# Fitting a nanobody to a greasy patch with a polar rim

How can a binder cover exposed hydrocarbon without stranding the polar groups beside it? This site mixes leucine and isoleucine side chains with charged residues and loop backbone, and a polar group that gives up water needs a new partner. The target is an RNA polymerase alpha subunit C-terminal domain-containing protein from Bacteroides fragilis, and the binder is a nanobody.

Target sequence: MTLEQADEDIPWLTVKLLSLNLLTELNLETRIKNCLRTLGIITVEDLLRYIKRGGGMRCLSGSRNFGAKSCKTLILELEKIGVMDSDGDSQLFKYIE

Starting nanobody: QVQLQESGGGLVQAGGSLRLSCAASGNTFSKLNMGWYRQAPGKERELVASILPRGITNYADSVKGRFTISRDNAKNTVYLQMNSLKPEDTAVYYCAASPAGNLAVFYGLTADVNYWGQGTQVTVSS

Folding the sequences together gives this model.
């Protein structure tokens, strides 16, 4: 996925993190992975864009099988690798659309 | 705003040990990526060790097996235990922090680091 601005203005670590595949890099239940696929969310960038356009992390709870518990699990796994804090905030959001 | 204050530096004989501490202001410490950098005279500032909020660590090759980074989120403090010190470990040691999503501190970049301490001198005599 190409960002709106030229890629050379974005630190290489940021590009690497945004490109991470959530379905292979995180320890998620198959149910959560399937919900993400249904929403078109594959990478960290996809997830952050979805959250930003929906007005926050709770936008994922609109999925039939993706409630508050699944959001907490996802945040925890992202926190483990330094992508998000425990509240679902991230410096990466400033690079999203 | 986060403020970082190092302590524990000093003069030590080669082969000795020191423990550095870095106290962080505010209530956000538990969410920060934390690290220790060092800068010897005439050299660039370099990462020594870093630690993510949930404990994943990264070390410079030159200190692996001798230095240990740890954090105590209840005390808003990150530590660097330095054992088997060598004269080449002589430097000013800096505490550093970045929020989640910015992994500059974890991977040892300097340009995108959000917060720096004032530094503490470590001198290892032969």
């Amino acid at each position: 996925m190409t960002l709106e601005q030229a890629d050379e203005d974005i630190p290489w670590l940021t590009v690497k993190l945004l490109s991470l595949n959530l379905l292979t890099e995180l320890n998620l239940e198959t149910r959560i992975k399937n919900c993400l696929r249904t929403l078109g969310i594959i990478t960290v960038e996809d997830l952050l864009r979805y959250i930003k356009r929906g007005g926050g992390m709770r936008c994922l709870s609109g999925s039939r099988n993706f409630g508050a518990k699944s959001c907490k699990t996802l945040i925890l796994e992202l926190e483990k690798i330094g992508v998000m804090d425990s509240d679902g905030d991230s410096q990466l959001f400033k690079y999203i659309e | 705003q986060v403020q970082l204050q190092e302590s524990g530096g000093g003069l030590v004989q080669a082969g000795g040990s020191l423990r550095l501490s870095c106290a962080a202001s505010g209530n956000t410490f538990s969410k920060l990526n934390m690290g220790w950098y060092r800068q010897a005279p005439g050299k660039e500032r370099e990462l020594v060790a870093s630690i993510l909020p949930r404990g994943i660590t990264n070390y410079a090759d030159s200190v692996k097996g001798r230095f240990t980074i740890s954090r105590d989120n209840a005390k808003n403090t990150v530590y660097l235990q330095m054992n088997s010190l060598k004269p080449e470990d002589t430097a000013v040691y800096y505490c550093a922090a970045s929020p989640a999503g910015n992994l500059a501190v974890f991977y040892g970049l300097t340009a995108d680091v959000n917060y720096w301490g004032q530094g503490t001198q470590v001198t290892v005599s032969s």

Every verdict on binding here, like every structure, comes from prediction rather than measurement. Residues are numbered sequentially along each chain, not by an antibody scheme. Each step makes substitutions in the template, the best design so far, and is compared with it. They carry forward only if the variant becomes the new template.

## The CDR3 loop and neighboring CDR2

What does A100Y/L103N do in CDR3? The variant greatly underperforms in silico. In the template, Ala100 rests against target Met84 and Asp85 and shares a backbone hydrogen bond with Gln91, while Leu103 meets target Leu17 and Gly82. The variant has no reliable docked structure. Crowding by tyrosine or loss of leucine's nonpolar surface could be responsible.

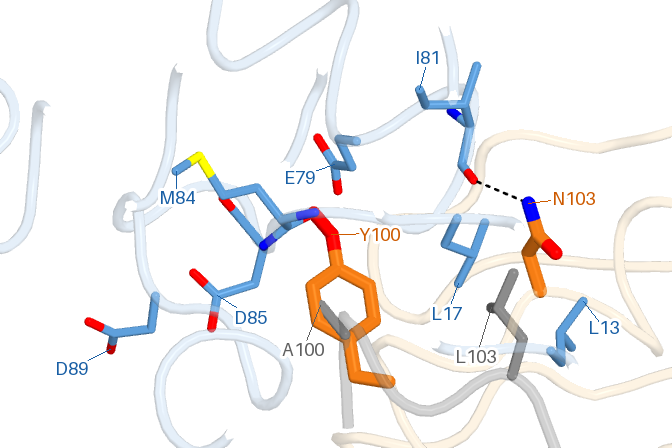
A100Y/L103N near target Leu17, Met84 and Asp85, with old side chains gray, new ones orange and target residues blue. Only one of the repeated predictions is pictured each time, with dashes for its possible hydrogen bonds; the text follows the consensus of the predictions, so the two can differ.

How does L52Y/N102H, spanning CDR2 and CDR3, fare? By the model, it is far less likely to bind. Binder Leu52 lies against target Ile81 and Gly82, and binder Asn102 against target Gln91. With rings at both positions, the nanobody cannot be placed with confidence. Either ring may fit poorly, and this step cannot tell which.

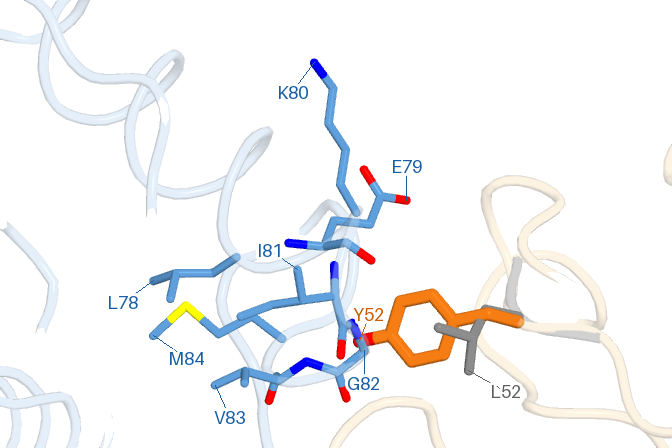
L52Y laid onto the template's pose, near target Ile81 and Gly82.

What follows from L109I, late in CDR3? It is predicted to stabilize the complex, and the variant becomes the template. Leu109 touches target Leu13, whereas Ile109 touches Ile10. Other contacts rearrange too: binder Tyr107 now reaches target Ile10 and Thr14, binder Leu103 reaches target Leu92, and binder Ala100 moves to target Glu79 and Gly82. Moving a side-chain branch keeps the nonpolar character, so the gain may come from how the whole loop sits.

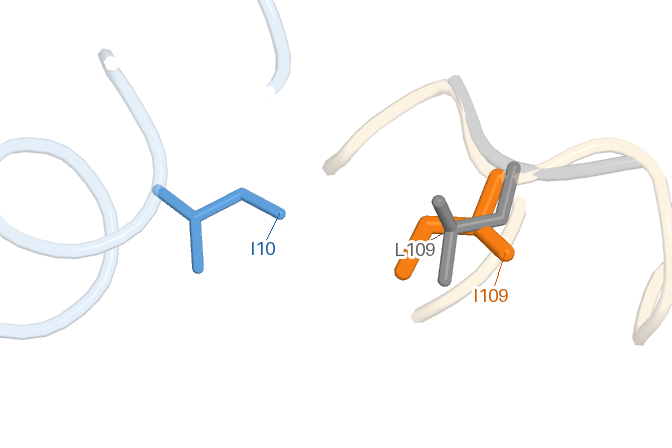
L109I beside target Ile10, with the old binder laid onto the new pose.

## The CDR3 segment facing the target's loop

What happens with G101Y/Y107H, both in CDR3? The model makes binding much less likely. Binder Gly101 forms backbone-to-backbone hydrogen bonds with target Gly82 and Gln91. Binder Tyr107 covers target Ile10 and Leu13 and hydrogen-bonds to Thr14. No dependable arrangement emerges for the variant, which may suffer from added bulk at 101, a smaller and more polar ring at 107, or both.

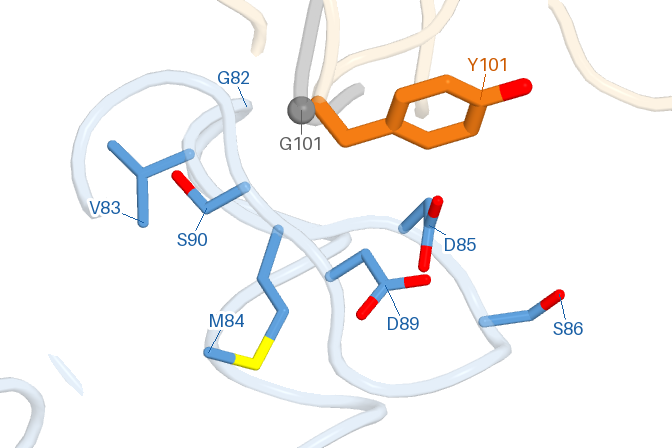
G101Y laid onto the template's pose, near target Gly82, Val83 and Met84.

What is the effect of A100V alone? It is predicted to destabilize the complex severely. Binder Ala100 nestles against target Glu79 and Gly82, but with valine the docking becomes uncertain. Valine branches right beside the backbone, and that shape may keep the neighboring Gly101 from approaching its partners.

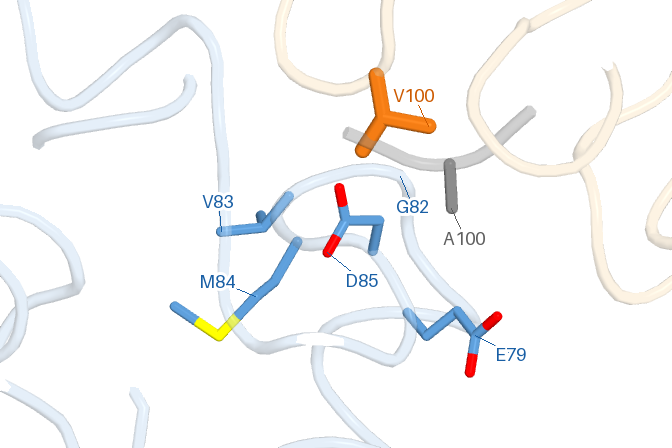
A100V near target Glu79 and Gly82.

How does the complex respond to N102D in CDR3? This variant falls far short of the template in silico. Binder Asn102 rests on target Gln91. Asp102 hydrogen-bonds to the same residue, but the nanobody shifts position. Although similar in shape, aspartate adds a negative charge near a loop that carries target Asp85 and Asp89. Repulsion or the cost of shedding water may outweigh the new bond.

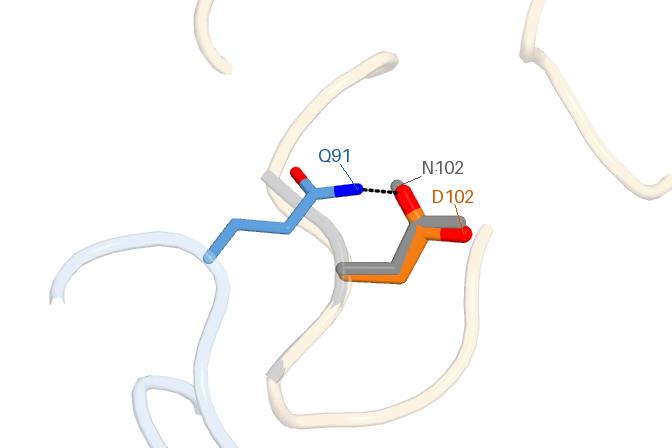
N102D beside target Gln91.

And G101W, with no accompanying substitution? Binding becomes far less likely, by the model. The glycine's backbone bonds to target Gly82 and Gln91 give way to a complex that cannot be modelled reliably. Such bonds require the two main chains to come close, which probably leaves no room for an indole. Glycine also permits backbone angles that other residues resist.

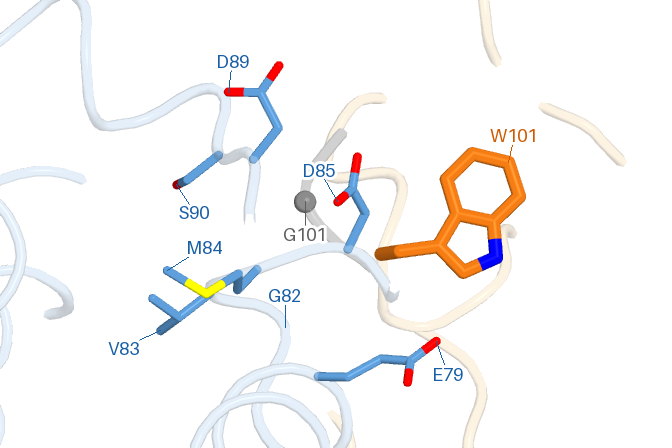
G101W near target Gly82, Val83 and Met84.

## CDR3 along the Leu13 helix

What does Y107K do in CDR3? It underperforms in silico by a wide margin. Binder Lys107 keeps the tyrosine's contact with target Leu13 and finds a hydrogen bond to Tyr95, but gives up Ile10 and the bond to Thr14. A thin, flexible chain with a charged tip is probably a poor cover for this largely nonpolar helix face.

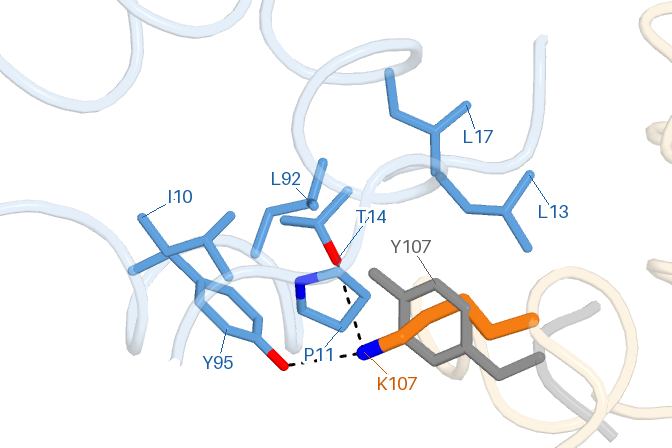
Y107K near target Ile10, Leu13, Thr14 and Tyr95.

How does the CDR3 pair L103F/F106R compare? The prediction is a strongly destabilized complex. Binder Leu103 fits against target Leu17 and Leu92, with its backbone bonded to Gln91, and binder Phe106 lies across target Leu13 and Leu17. The variant finds no convincing placement. One substitution enlarges a packed side chain and the other brings charge to leucines, so either could be at fault.

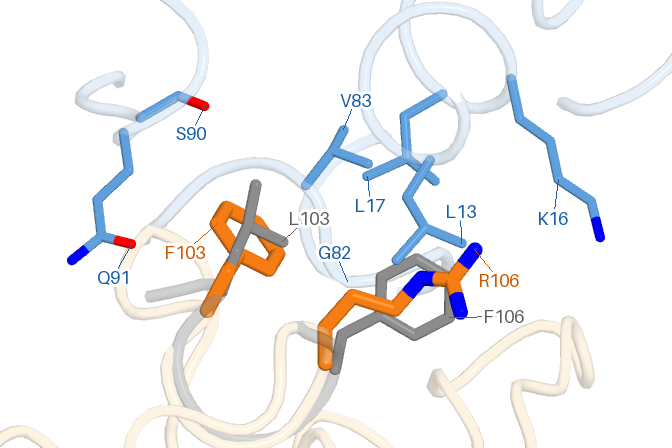
L103F/F106R laid onto the template's pose, near target Leu13, Leu17 and Gln91.

What about F106K by itself? It too leaves the nanobody much less likely to bind, by the model. The binder's phenylalanine no longer shields target Leu13 and Leu17, and no trustworthy complex results. Leucines offer an ammonium group nothing in exchange for water. The same reasoning could apply to arginine in the previous step.

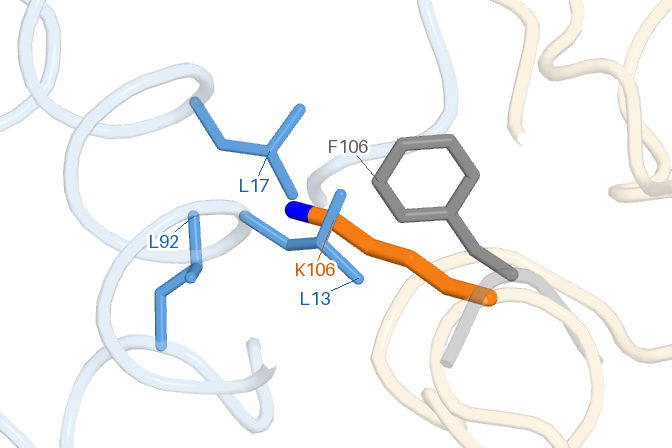
F106K laid onto the template's pose, near target Leu13, Leu17 and Leu92.

Where does Y107R leave the design? In silico, it underperforms the template badly. Binder Arg107 touches target Pro11 and hydrogen-bonds to Tyr95, leaving behind the tyrosine's partners Ile10, Leu13 and Thr14. As with lysine, reaching Tyr95 apparently cannot make up for losing the ring's fit against the helix.

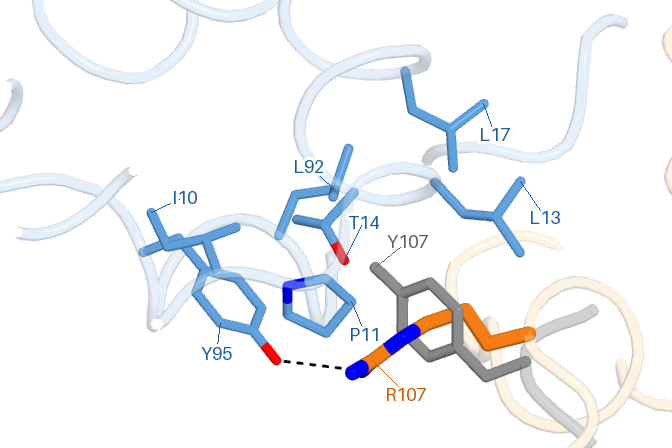
Y107R near target Pro11, Leu13 and Tyr95.

What comes of N102G/L103S, at adjacent CDR3 positions? A large destabilization is predicted. The pair removes the side chain that rests on target Gln91 and shortens the one that meets target Leu17 and Leu92, and the variant's position is unresolved. Lost nonpolar contact and a floppier loop are both plausible causes.

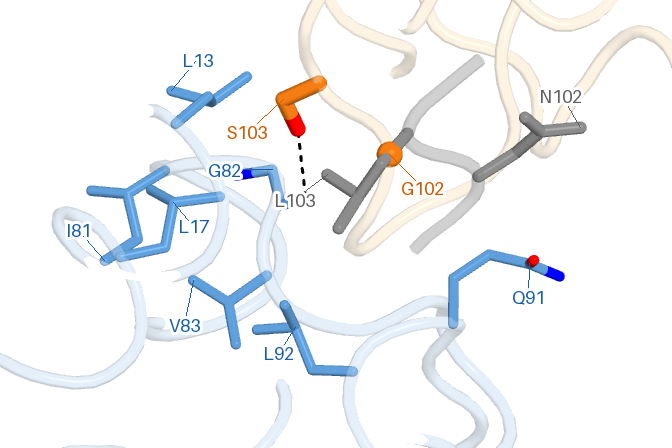
N102G/L103S near target Leu17, Gln91 and Leu92.

How does Y107T compare with the template? It is less likely to bind, by the model, though the drop is smaller than with lysine or arginine. Binder Thr107 touches target Pro11 instead of Ile10, Leu13 and Thr14, and the nanobody moves. Threonine keeps a hydroxyl but lacks tyrosine's reach and broad face. Being uncharged may limit the damage.

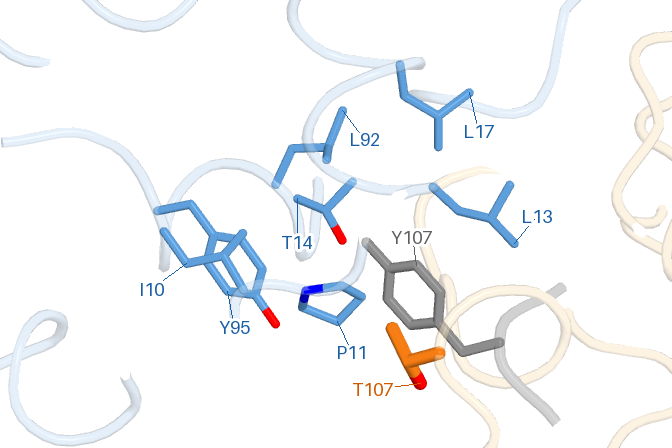
Y107T near target Ile10, Pro11, Leu13 and Thr14.

## CDR2 and the adjoining CDR3 segment

What does T57Q change in CDR2? It performs about the same in silico, so the template stays. Binder residue 57 only grazes target Lys16, whether it is threonine or glutamine. Elsewhere, binder Asn102 gains a hydrogen bond to target Gln91, with no evident benefit. A position this peripheral can probably exchange one neutral polar group for another at little cost.

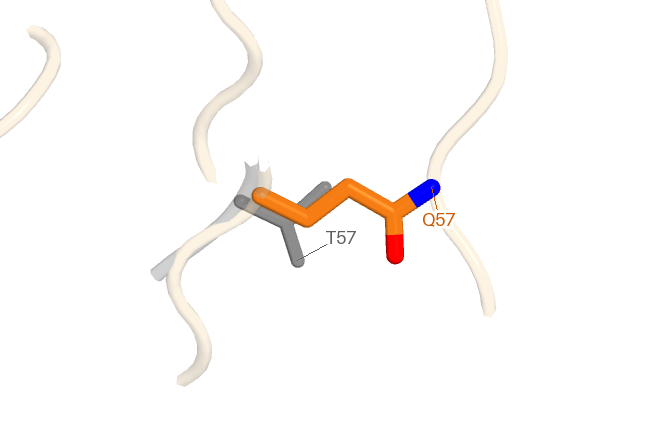
T57Q, with no target residue close enough to be drawn.

What results from G101F/N102H in CDR3? The complex is predicted to be far less stable. The template's Gly101 bonds to the backbone of target Gly82 and Gln91, with Asn102 against Gln91, whereas the variant yields no credible docking. This fits the other aromatic substitutions at 101, although histidine's share is unknown.

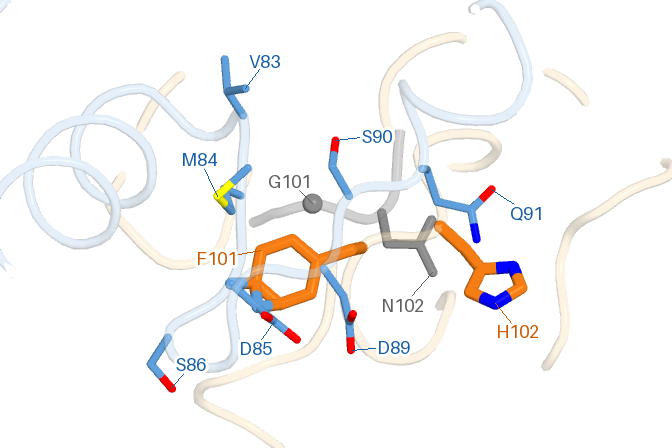
G101F/N102H near target Val83, Met84 and Gln91.

How does R54L/A100P, in CDR2 and CDR3, fare? It outperforms the template in silico and takes its place, keeping Ile109. Binder Arg54 touches target Ile81 and hydrogen-bonds to the backbone of Glu25. Leu54 trades that bond for packing against Leu20 and Glu25 while retaining Ile81. Binder Pro100 keeps alanine's contacts with target Glu79 and Gly82.

Leucine may suit its mostly nonpolar surroundings, and proline may stiffen the loop without valine's outward branch. Neither is tried alone, so the credit belongs to the pair.

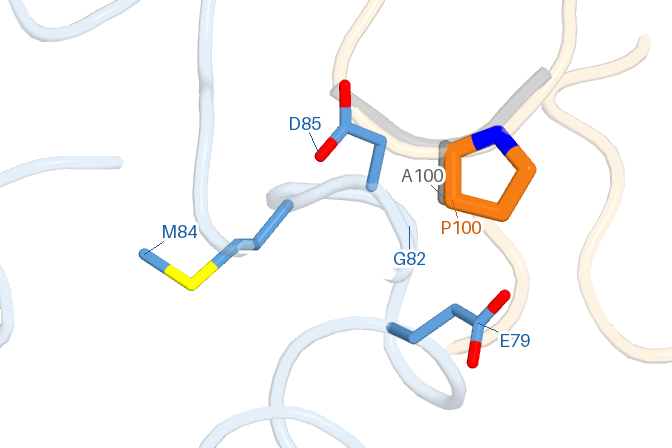
A100P near target Glu79 and Gly82.

What is the effect of N58M in CDR2? By the model, it makes binding far less likely. Both asparagine and methionine touch target Leu13, but in the variant, binder Phe106 loses target Leu17. The longer side chain may disturb the neighboring packing, though the contacts do not fully explain so large a drop.

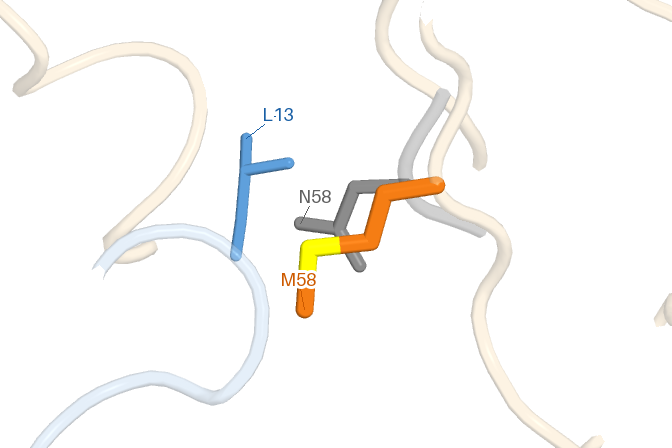
N58M beside target Leu13.

How does N102F perform in CDR3? It plainly underperforms in silico. Binder Phe102 rests on target Gln91 just as asparagine does, so the contacts give no clear reason. Together with the aspartate result, this suggests that a small, neutral amide suits this polar spot better than a ring or a negative charge.

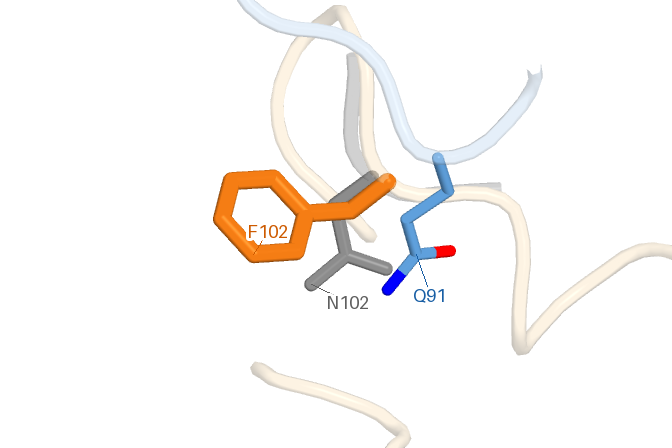
N102F beside target Gln91.

What does L52M/T57K do within CDR2? It is predicted to destabilize the complex sharply. Binder Met52 keeps leucine's contact with target Leu17 and adds Gly82, while residue 57, now lysine, brushes target Leu13 instead of Lys16. Binder Asn33 loses target Gly82, and binder Tyr107 packs against target Thr14 but loses Ile10. Methionine may displace its neighbors, or lysine may be repelled by target Lys16; the step cannot separate the two.

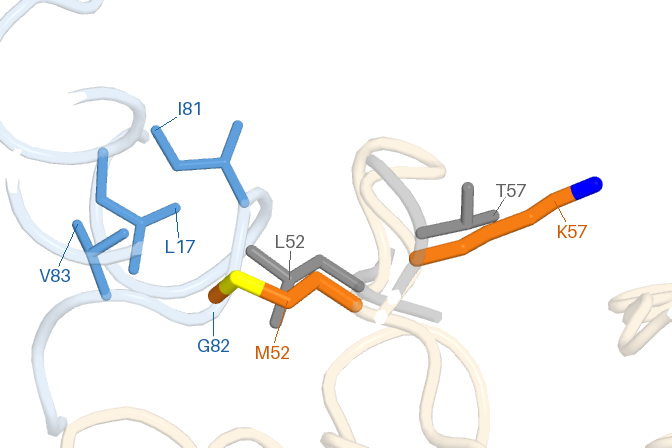
L52M/T57K near target Leu17, Ile81 and Gly82.

## The interface as a whole

The best design carries R54L/A100P/L109I. It far outperforms the starting nanobody in silico, although its predicted interface is only moderately confident.

Final nanobody: QVQLQESGGGLVQAGGSLRLSCAASGNTFSKLNMGWYRQAPGKERELVASILPLGITNYADSVKGRFTISRDNAKNTVYLQMNSLKPEDTAVYYCAASPPGNLAVFYGITADVNYWGQGTQVTVSS

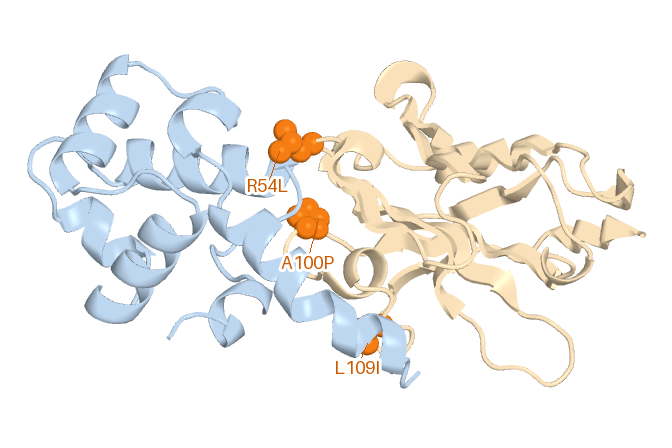
The final complex, with the target pale blue, the binder pale orange and side chains that differ from the start as orange spheres.

The predictions favor nonpolar cover for target Ile10, Leu13, Leu17 and Leu92, supplied by binder Leu103, Phe106, Tyr107 and Ile109. Tyrosine also offers a hydrogen bond to target Thr14. CDR2 extends this cover with Leu52 against target Leu17 and Leu54 against target Leu20 and Ile81, while binder Lys31 forms a salt bridge with target Glu79.

Near target Gly82 and Gln91, the predictions favor close backbone pairing through binder Gly101, flanked by a compact residue at 100 and asparagine at 102. Proline at 100 is supported only together with Leu54. Binder position 57 tolerates threonine or glutamine.

The model disfavors aromatic bulk at binder position 101, valine at 100, aspartate or phenylalanine at 102, methionine at 58, positive charge at 106 or 107, and a short threonine at 107. A new hydrogen bond is not expected to help if it costs the fit against the target's nonpolar helix face.